# Side-chain replacements in a minibinder for a STAS/SEC14 domain-containing protein

The starting design was a 92-residue minibinder modelled against a STAS/SEC14 domain-containing protein from Hymenobacter. All structures and binding effects here are computed estimates that await experimental confirmation.

Target: MNKLVYPYQKSLYFHNSLANIIEHPCRYVQVEWQPTPMFSASLREVHEQLLQLLKESQLSKVLSDNQMMPAIMPHDQDWLATDWAPRAVQESGYRYCAIINPHDVYNRLATTDLVQRVRGSVALRVSHFQDYDSATRWLLSNTMA

Starting design: DPERFVFFLYDEEVAEQIRDFYIANGASPEEVEILGLEDPVTGRIIYRVDVRARFFGLSDAVLEADFLTDEIRELLRYQFDFYYDNYIRYLQ

In silico complex, binder last:
């Protein structure tokens, strides 16, 4: 491969049964959730890997594709709101999350609940979208890193 | 372990009736909470019912309650089945 490879080529950073984490260099981190049983260990593993990538990349933006995601159980929601989200905002440049809404009505309502709790504890801007195009456009607005 | 059982519906009066049902069946007032939150998709208010997981055994009785509409019953049944499948079955 010659040195003319475009700098914005995406790469798979992490994969487990529950999600893929994809780095879009100089743009954002993408998380693709999968419709598999929600185990706390797998969920927390994804979030710790996401945090590691945000720290390494210095990216401030996450696109979270929750379309197929099963609901997060209350205990894990507590951990995300009170442990993970504060660490992510404090230890990295994480500031913006675009969520593509779950198709499942229960998961959509649970996601809304989680987002409201996170907004109450950290300075993170979260917006909900129906598709990749609108989510990506919002994330890439001129004021974002 | 005071694990929580959380579910949602769009009707405040029905949410209060469910809370009253739990209290009538042994829950203290602080063991059942209702919180309203805005659904960013529809702009409607969602009512979150937060009850101690030890009351999950009352779920069938809640689903049979006369004060539920068919729409709310189906929404709750889906959520109760989801909780059972993802919490009770995998943690026991």
């Amino acid at each position: 491969m010659n040195k003319l490879v475009y700098p914005y080529q995406k790469s798979l950073y992490f994969h487990n049964s529950l999600a893929n984490i994809i780095e879009h260099p100089c743009r954002y981190v993408q998380v693709e959730w999968q419709p598999t049983p929600m185990f706390s260990a797998s969920l927390r593993e994804v979030h710790e890997q996401l945090l590691q990538l945000l720290k390494e990349s210095q990216l401030s933006k996450v696109l979270s594709d929750n379309q197929m995601m099963p609901a997060i159980m209350p205990h894990d929601q507590d951990w995300l709101a009170t442990d993970w989200a504060p660490r992510a905002v404090q230890e990295s440049g994480y500031r913006y999350c675009a969520i593509i809404n779950p198709h499942d009505v229960y998961n959509r309502l649970a996601t809304t609940d989680l987002v409201q709790r996170v907004r109450g504890s950290v300075a993170l801007r979260v917006s909900h979208f129906q598709d990749y195009d609108s989510a990506t456009r919002w994330l890439l607005s001129n004021t974002m890193a | 372990d005071p694990e929580r059982f959380v579910f949602f519906l769009y009707d405040e009066e029905v949410a209060e009736q469910i809370r009253d049902f739990y209290i009538a069946n042994g829950a203290s007032p602080e063991e059942v909470e209702i919180l309203g939150l805005e659904d960013p998709v529809t702009g409607r208010i969602i009512y979150r019912v937060d009850v101690r997981a030890r009351f999950f055994g009352l779920s069938d009785a809640v689903l049979e309650a006369d004060f539920l509409t068919d729409e709310i019953r189906e929404l709750l049944r889906y959520q109760f089945d989801f909780y059972y499948d993802n919490y009770i079955r995998y943690l026991q």

The binder laid three strands and its third helix against the target, mainly around the helix running through the target's Tyr106, Leu109 and Asp113. From the first strand, binder Phe8 touched all of these, while Val6 made a backbone hydrogen bond to target Tyr106. Salt bridges joined binder Arg4, Asp39 and Arg48 to target Asp78, Arg108 and Asp113, respectively. The binder's third helix covered the target's Met73, Asp104 and Tyr106.

Each mutant was built from, and compared with, the best design so far, called the working design.

## Y90F

With Y90F, the mutant was expected to bind about as well as the starting design. Binder Tyr90, in the third helix, had no persistent target contact. Removing its hydroxyl left a ring that rested against target Phe39, but this contact brought no evident benefit, and Tyr90 stayed.

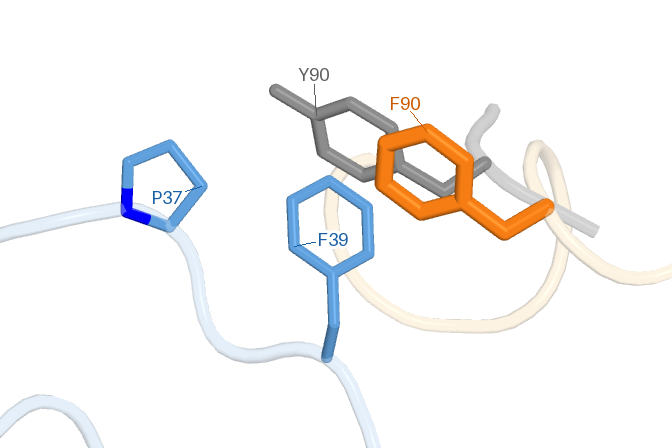
Y90F near target Pro37 and Phe39, with the old side chain in gray, the new one in orange and target residues in blue. Throughout, dashed lines are the polar contacts of just the one model drawn; some don't hold up in repeat predictions, and the text doesn't count them.

## R4E/Q79N

The R4E/Q79N mutant was expected to be a far weaker binder and was dropped. It could not be placed reliably on the target. Binder Arg4 had paired with target Asp78, so glutamate probably turned attraction into repulsion, despite removing a positive charge near target Arg117. Shortening binder Gln79 may also have cost its contact with target Tyr106.

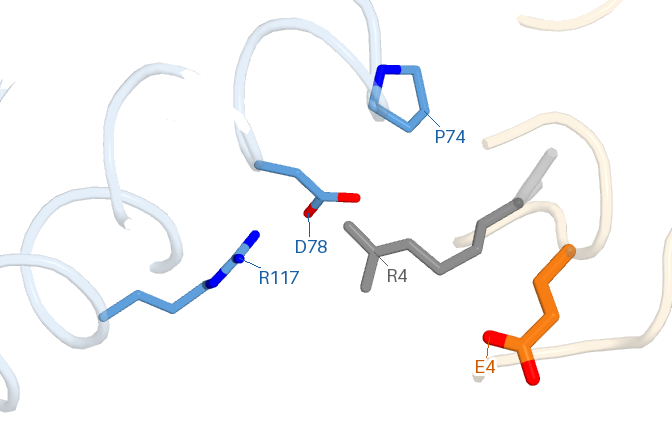
R4E with target Pro74, Asp78 and Arg117.

## L37F/N86Y

Together, L37F/N86Y gave what was expected to be a stronger binder, which became the working design. On the second strand, Phe37 kept leucine's contacts with target Thr112 and Asp113 and also reached Gln116. In the third helix, Tyr86 met target Met73, as asparagine had. Hydrogen bonds also appeared from binder Tyr83 to target Tyr106 and from binder Tyr90 to the backbone of target Met38. The larger rings plausibly covered more surface, though neither can be credited alone.

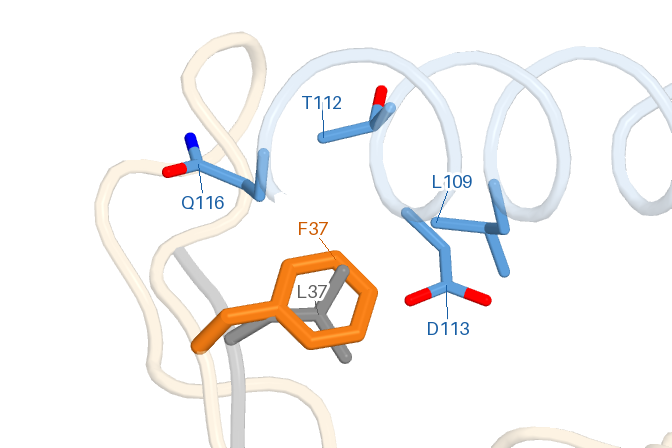
L37F with target Leu109, Thr112, Asp113 and Gln116.

## Y78F

Y78F was expected to make a weaker binder and was not kept. In the binder's third helix, the ring still lay against target Asp104 and Tyr106, but without the hydroxyl it could not hydrogen-bond to Asp104. Binder Tyr90 also lost its hydrogen bond. The result suggests that the Tyr78 hydroxyl was a useful partner for the target's carboxylate.

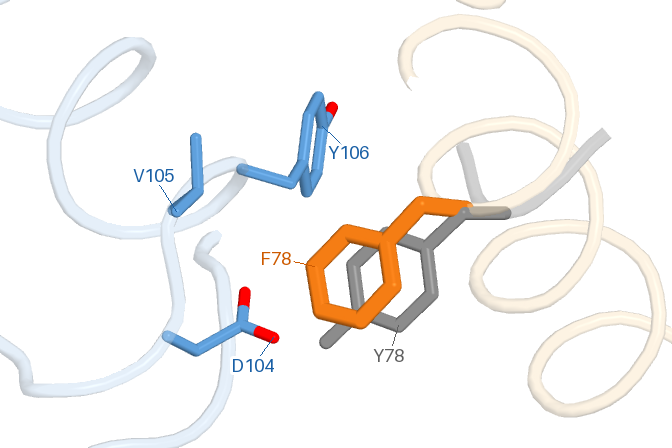
Y78F with target Asp104, Val105 and Tyr106.

## F8T/E38I/Q79W

A far weaker binder was predicted for F8T/E38I/Q79W, which was discarded. No dependable bound arrangement emerged. Binder Phe8 had spanned target Tyr106, Leu109, Ala110 and Asp113, a surface that threonine is probably too small to cover. Tryptophan at binder position 79 might also have crowded target Tyr106, whereas binder Glu38 had only grazed target Thr112.

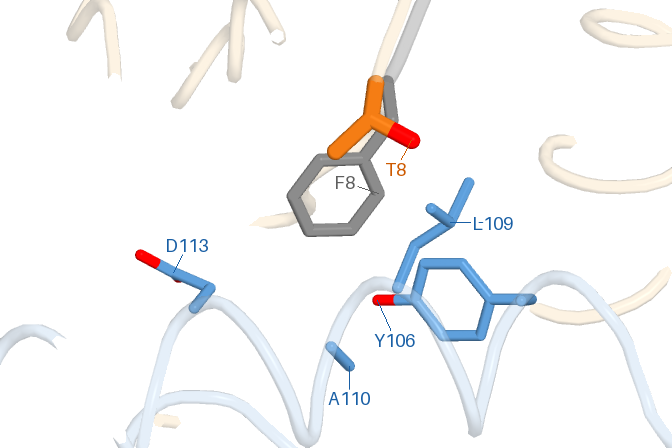
F8T, laid onto the earlier design's pose, with target Tyr106, Leu109, Ala110 and Asp113.

## F37K/E38N/Q79F

F37K/E38N/Q79F was expected to be a much weaker binder, so the working design stood. Binder Lys37 formed a salt bridge with target Asp113 but gave up the ring's broad packing. Binder Asn38 only brushed target Gln116, and binder Phe79 stayed against target Tyr106. The whole binder shifted, losing its Arg4 salt bridge and Val6 backbone hydrogen bond. The new charge pair apparently could not make up for these losses.

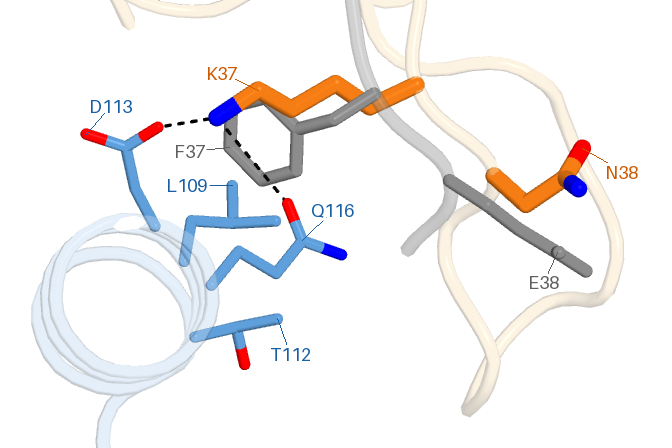
F37K/E38N with target Leu109, Thr112, Asp113 and Gln116.

## F82K

The F82K mutant was expected to be a stronger binder and became the working design. In the binder's third helix, Phe82 had leaned on target Ala71 and Tyr106. Lysine kept the Tyr106 contact and added a salt bridge to target Asp104, while binder Tyr83 and Tyr90 lost their hydrogen bonds. Lysine probably suited this spot because its carbon chain can lie along a ring while its charged tip reaches an acid.

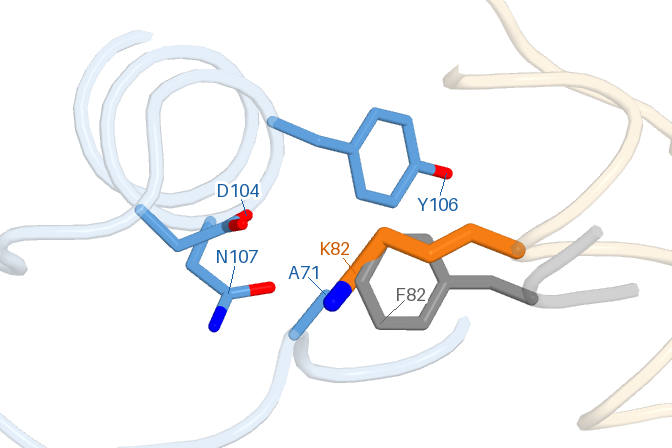
F82K with target Ala71, Asp104, Tyr106 and Asn107.

## Q79I

Predicted binding was essentially unchanged by Q79I, and the glutamine stayed. Both side chains touched target Tyr106 from the binder's third helix, suggesting that the amide was dispensable. Binder Tyr83 regained contacts and binder Arg89 reached target Phe39, without a net advantage.

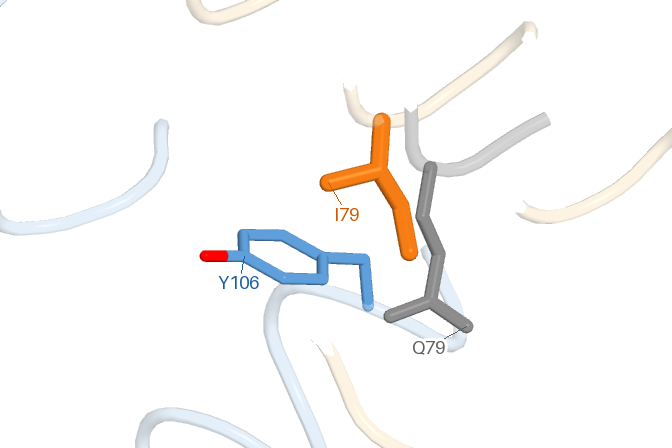
Q79I with target Tyr106.

## F8Y

F8Y yielded a mutant expected to be a stronger binder, and it was carried forward. Binder Tyr8 preserved the ring's contacts with target Tyr106, Leu109, Ala110 and Asp113, and its hydroxyl added a hydrogen bond to Asp113. Binder Leu75 also settled against target Val105. The likely advantage was gaining a polar partner for the carboxylate while sacrificing no packing.

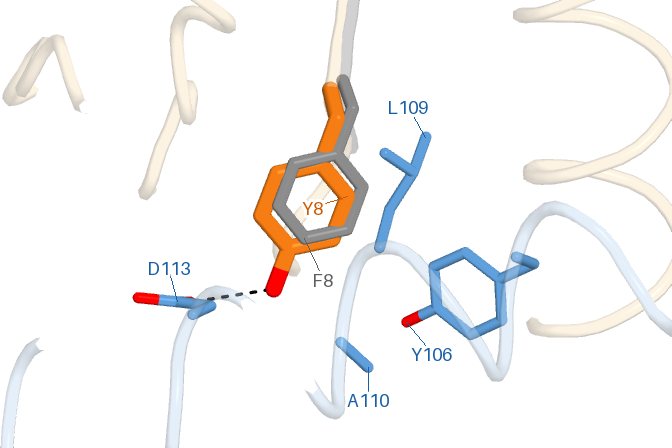
F8Y with target Tyr106, Leu109, Ala110 and Asp113.

## I45P

With I45P, the design was expected to be a weaker binder, and isoleucine was retained. Neither residue made lasting target contact, although binder Leu75 lost touch with target Val105. Proline lacks a backbone NH and fits poorly in most strands, so it may have disturbed the binder's third strand, where neighbouring Ile46 met target Leu109.

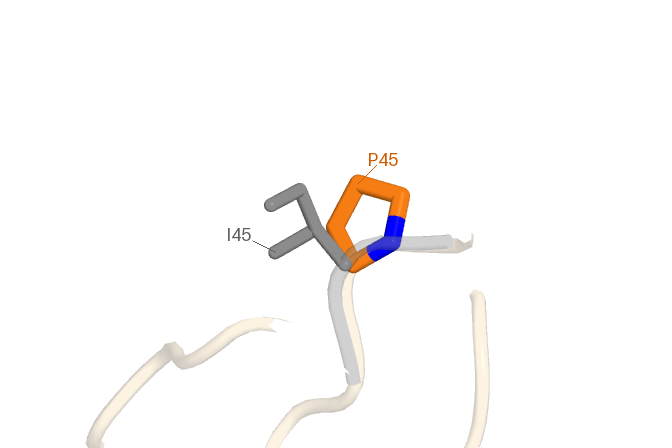
Close-up of I45P, with no target residue near enough to draw.

## F55Y

F55Y left expected binding about the same and was not adopted. Position 55, in the binder's second helix, made no sustained target contact with either ring, so the added hydroxyl had no evident partner across the interface.

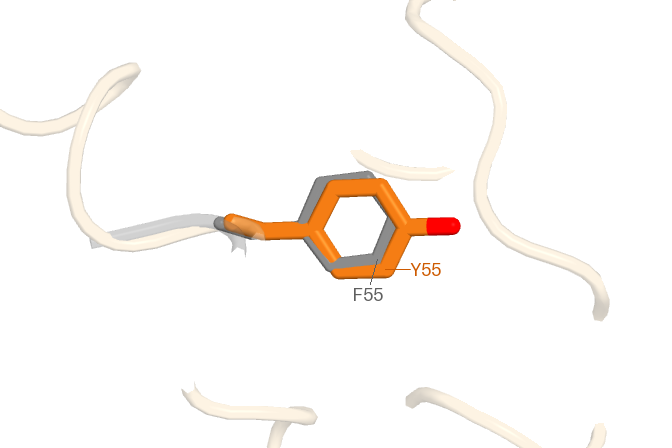
Close-up of F55Y, with no target residue within drawing range.

## D1Q/R48L/Y78F

The combination D1Q/R48L/Y78F was expected to be a far weaker binder and was set aside. Its position on the target was uncertain. Binder Asp1 had made no regular contact, but leucine could not reproduce the salt bridge from binder Arg48 to target Asp113. Y78F, already unfavorable alone, removed the hydroxyl serving target Asp104. Stripping partners from both acids plausibly explains the large decline.

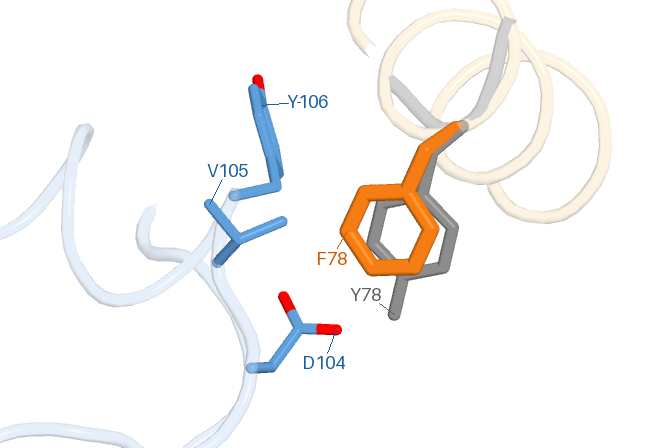
Y78F, laid onto the earlier design's pose, with target Asp104, Val105 and Tyr106.

## Y84R

No real change in binding was predicted for Y84R, so Tyr84 remained. Although it belonged to the binder's third helix, neither tyrosine nor arginine engaged the target from here. Binder Leu75 lost its contact with target Val105, apparently at little cost.

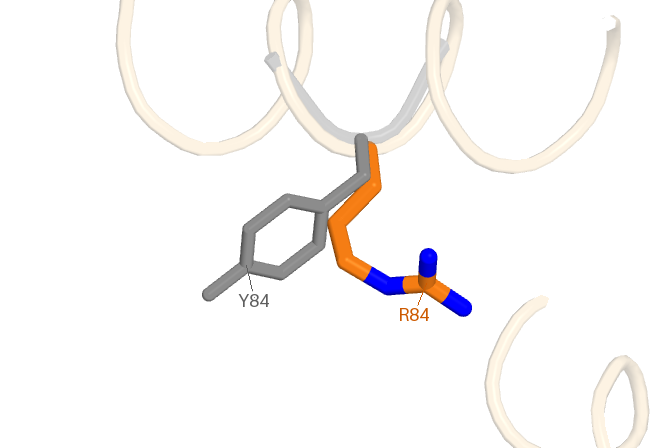
Close-up of Y84R, with no target residue near enough to appear.

## L9V/E38I/Y83L

L9V/E38I/Y83L was expected to be a stronger binder and took over as the working design. Binder position 9 stayed out of contact, and Ile38, like the glutamate, only grazed target Thr112. Binder Tyr83 had by then no stable contact, whereas Leu83 nestled against target Met73 and Tyr106. Binder Tyr87 also reached Met73, while binder Tyr78 and Tyr90 lost packing against target Tyr106 and Phe39, respectively. A compact hydrophobic fit at position 83 is an appealing explanation, but that replacement was never tested alone.

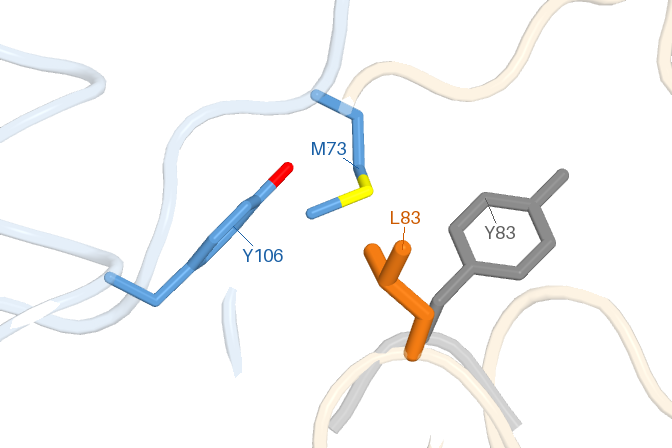
Y83L with target Met73 and Tyr106.

## Y10W

A much weaker binder was expected from Y10W, which was rejected. Binder Tyr10, in a loop, had only skimmed target Arg108 and Leu109. Tryptophan pressed against Leu109, but binder Leu75, Leu83 and Tyr87 lost contacts with target Val105, Tyr106 and Met73, respectively. The bulkier ring may have pried the binder's third helix away from its best fit.

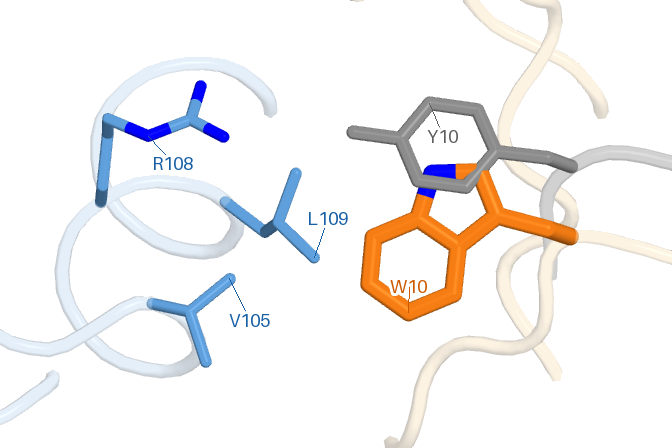
Y10W with target Val105, Arg108 and Leu109.

## F37H

The F37H mutant was expected to be a weaker binder, and Phe37 was kept. Histidine on the binder's second strand still reached target Asp113 and Gln116 but no longer touched Thr112. Its smaller, more polar ring probably covered this face of the target helix less well.

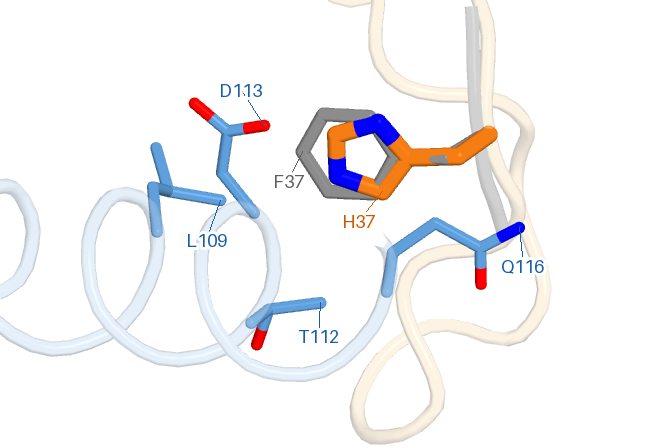
F37H with target Leu109, Thr112, Asp113 and Gln116.

## Y10F/F37Y

Y10F/F37Y was expected to give a far weaker binder and went no further. Binder Phe10 lay against target Leu109, while binder Tyr37 kept target Asp113 and Gln116 but lost Thr112. Binder Tyr87 left target Met73, and binder Tyr78 regained target Tyr106. These changes echoed those seen with Trp10 and His37, but they do not fully explain so large a drop or show which replacement caused it.

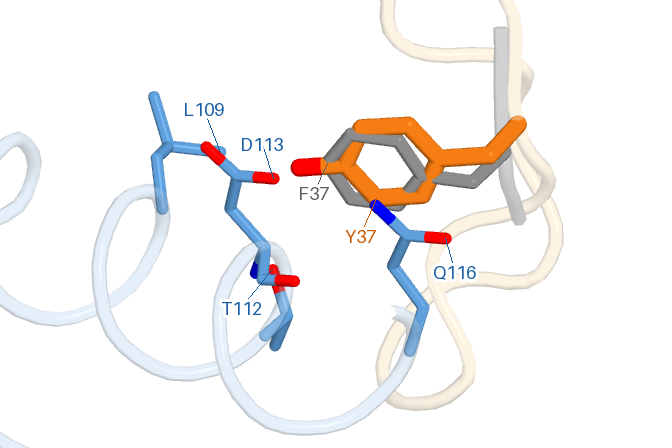
F37Y with target Leu109, Thr112, Asp113 and Gln116.

## R4Y/Y78K

With R4Y/Y78K, the mutant was expected to be a far weaker binder and was not retained. Binder Tyr4 touched target Pro74 and hydrogen-bonded to target Asp78, in place of arginine's salt bridge. Binder Lys78 made no lasting contact, forfeiting tyrosine's hydrogen bond to target Asp104 and its packing against Asp104 and Val105. Either loss could have mattered, and a nearby acid did not guarantee lysine a salt bridge.

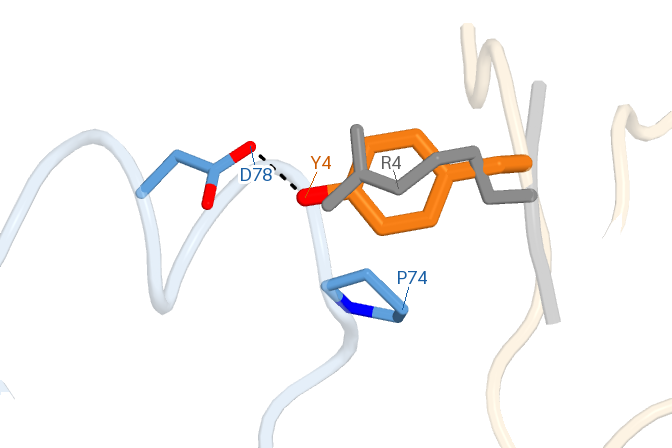
R4Y with target Pro74 and Asp78.

## R48K

R48K was predicted to bind about as well as the working design, which kept its arginine. From the binder's third strand, lysine preserved both the packing and the salt bridge with target Asp113, so either positive side chain seemed adequate. Avoiding arginine's close approach to the like charge of target Arg117 brought no clear gain.

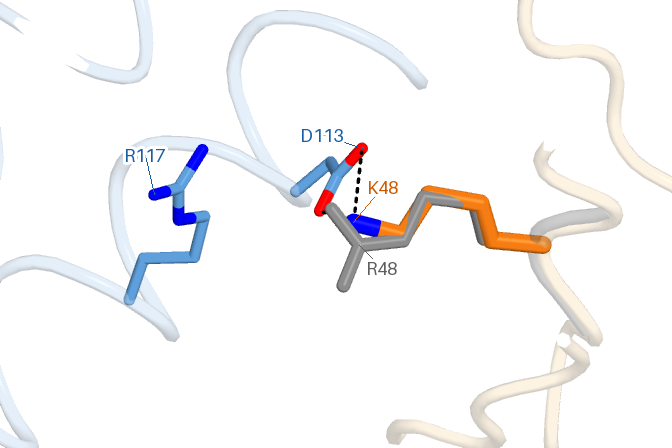
R48K with target Asp113 and Arg117.

## The final design

The best design overall carried F8Y/L9V/L37F/E38I/F82K/Y83L/N86Y. It was expected to be a far stronger binder than the starting design, and its interface was modelled with confidence.

Final design: DPERFVFYVYDEEVAEQIRDFYIANGASPEEVEILGFIDPVTGRIIYRVDVRARFFGLSDAVLEADFLTDEIRELLRYQFDKLYDYYIRYLQ

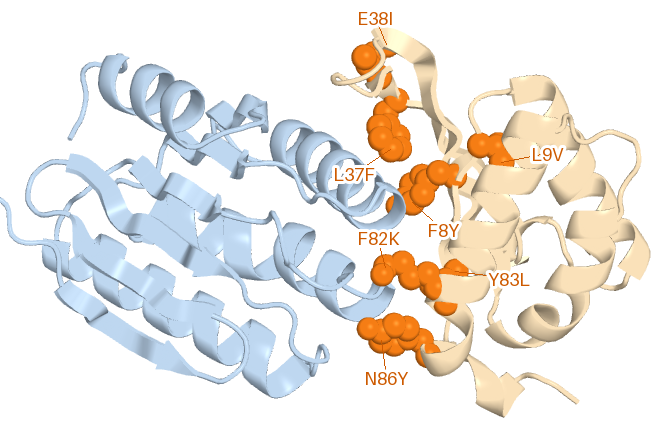
The whole final complex, with the target in pale blue, the binder in pale orange and side chains that differ from the start as orange spheres.

## What this target wants from a binder

The predictions favor broad packing along the target helix from Tyr106 to Gln116, combined with partners for the surrounding acids. On the binder's strands, that means tyrosine at position 8, covering the helix and hydrogen-bonding to target Asp113, and phenylalanine at 37, spanning target Thr112 to Gln116. Arginine or lysine at binder position 48 also serves Asp113, and binder Arg4 pairs with target Asp78. Binder Val6, Asp39 and Ile46 supported the final interface but were never varied.

On the binder's third helix, the predictions favor Tyr78 and Lys82, whose polar tips meet target Asp104 while their carbon surfaces lie against Val105 and Tyr106, respectively. Leu83 and Tyr86 covered target Met73, though each arrived with other replacements. Binder position 79 accepted glutamine or isoleucine beside target Tyr106.

The models argue against tryptophan at binder position 10, histidine at 37, proline at 45 and loss of the hydroxyl at 78. Combinations that shrank the ring at binder position 8 or removed the positive charge at 4 or 48 also fared badly. Added contacts alone were a poor guide: the clearest predicted gains came from supplying a target acid with a partner while preserving the main packing.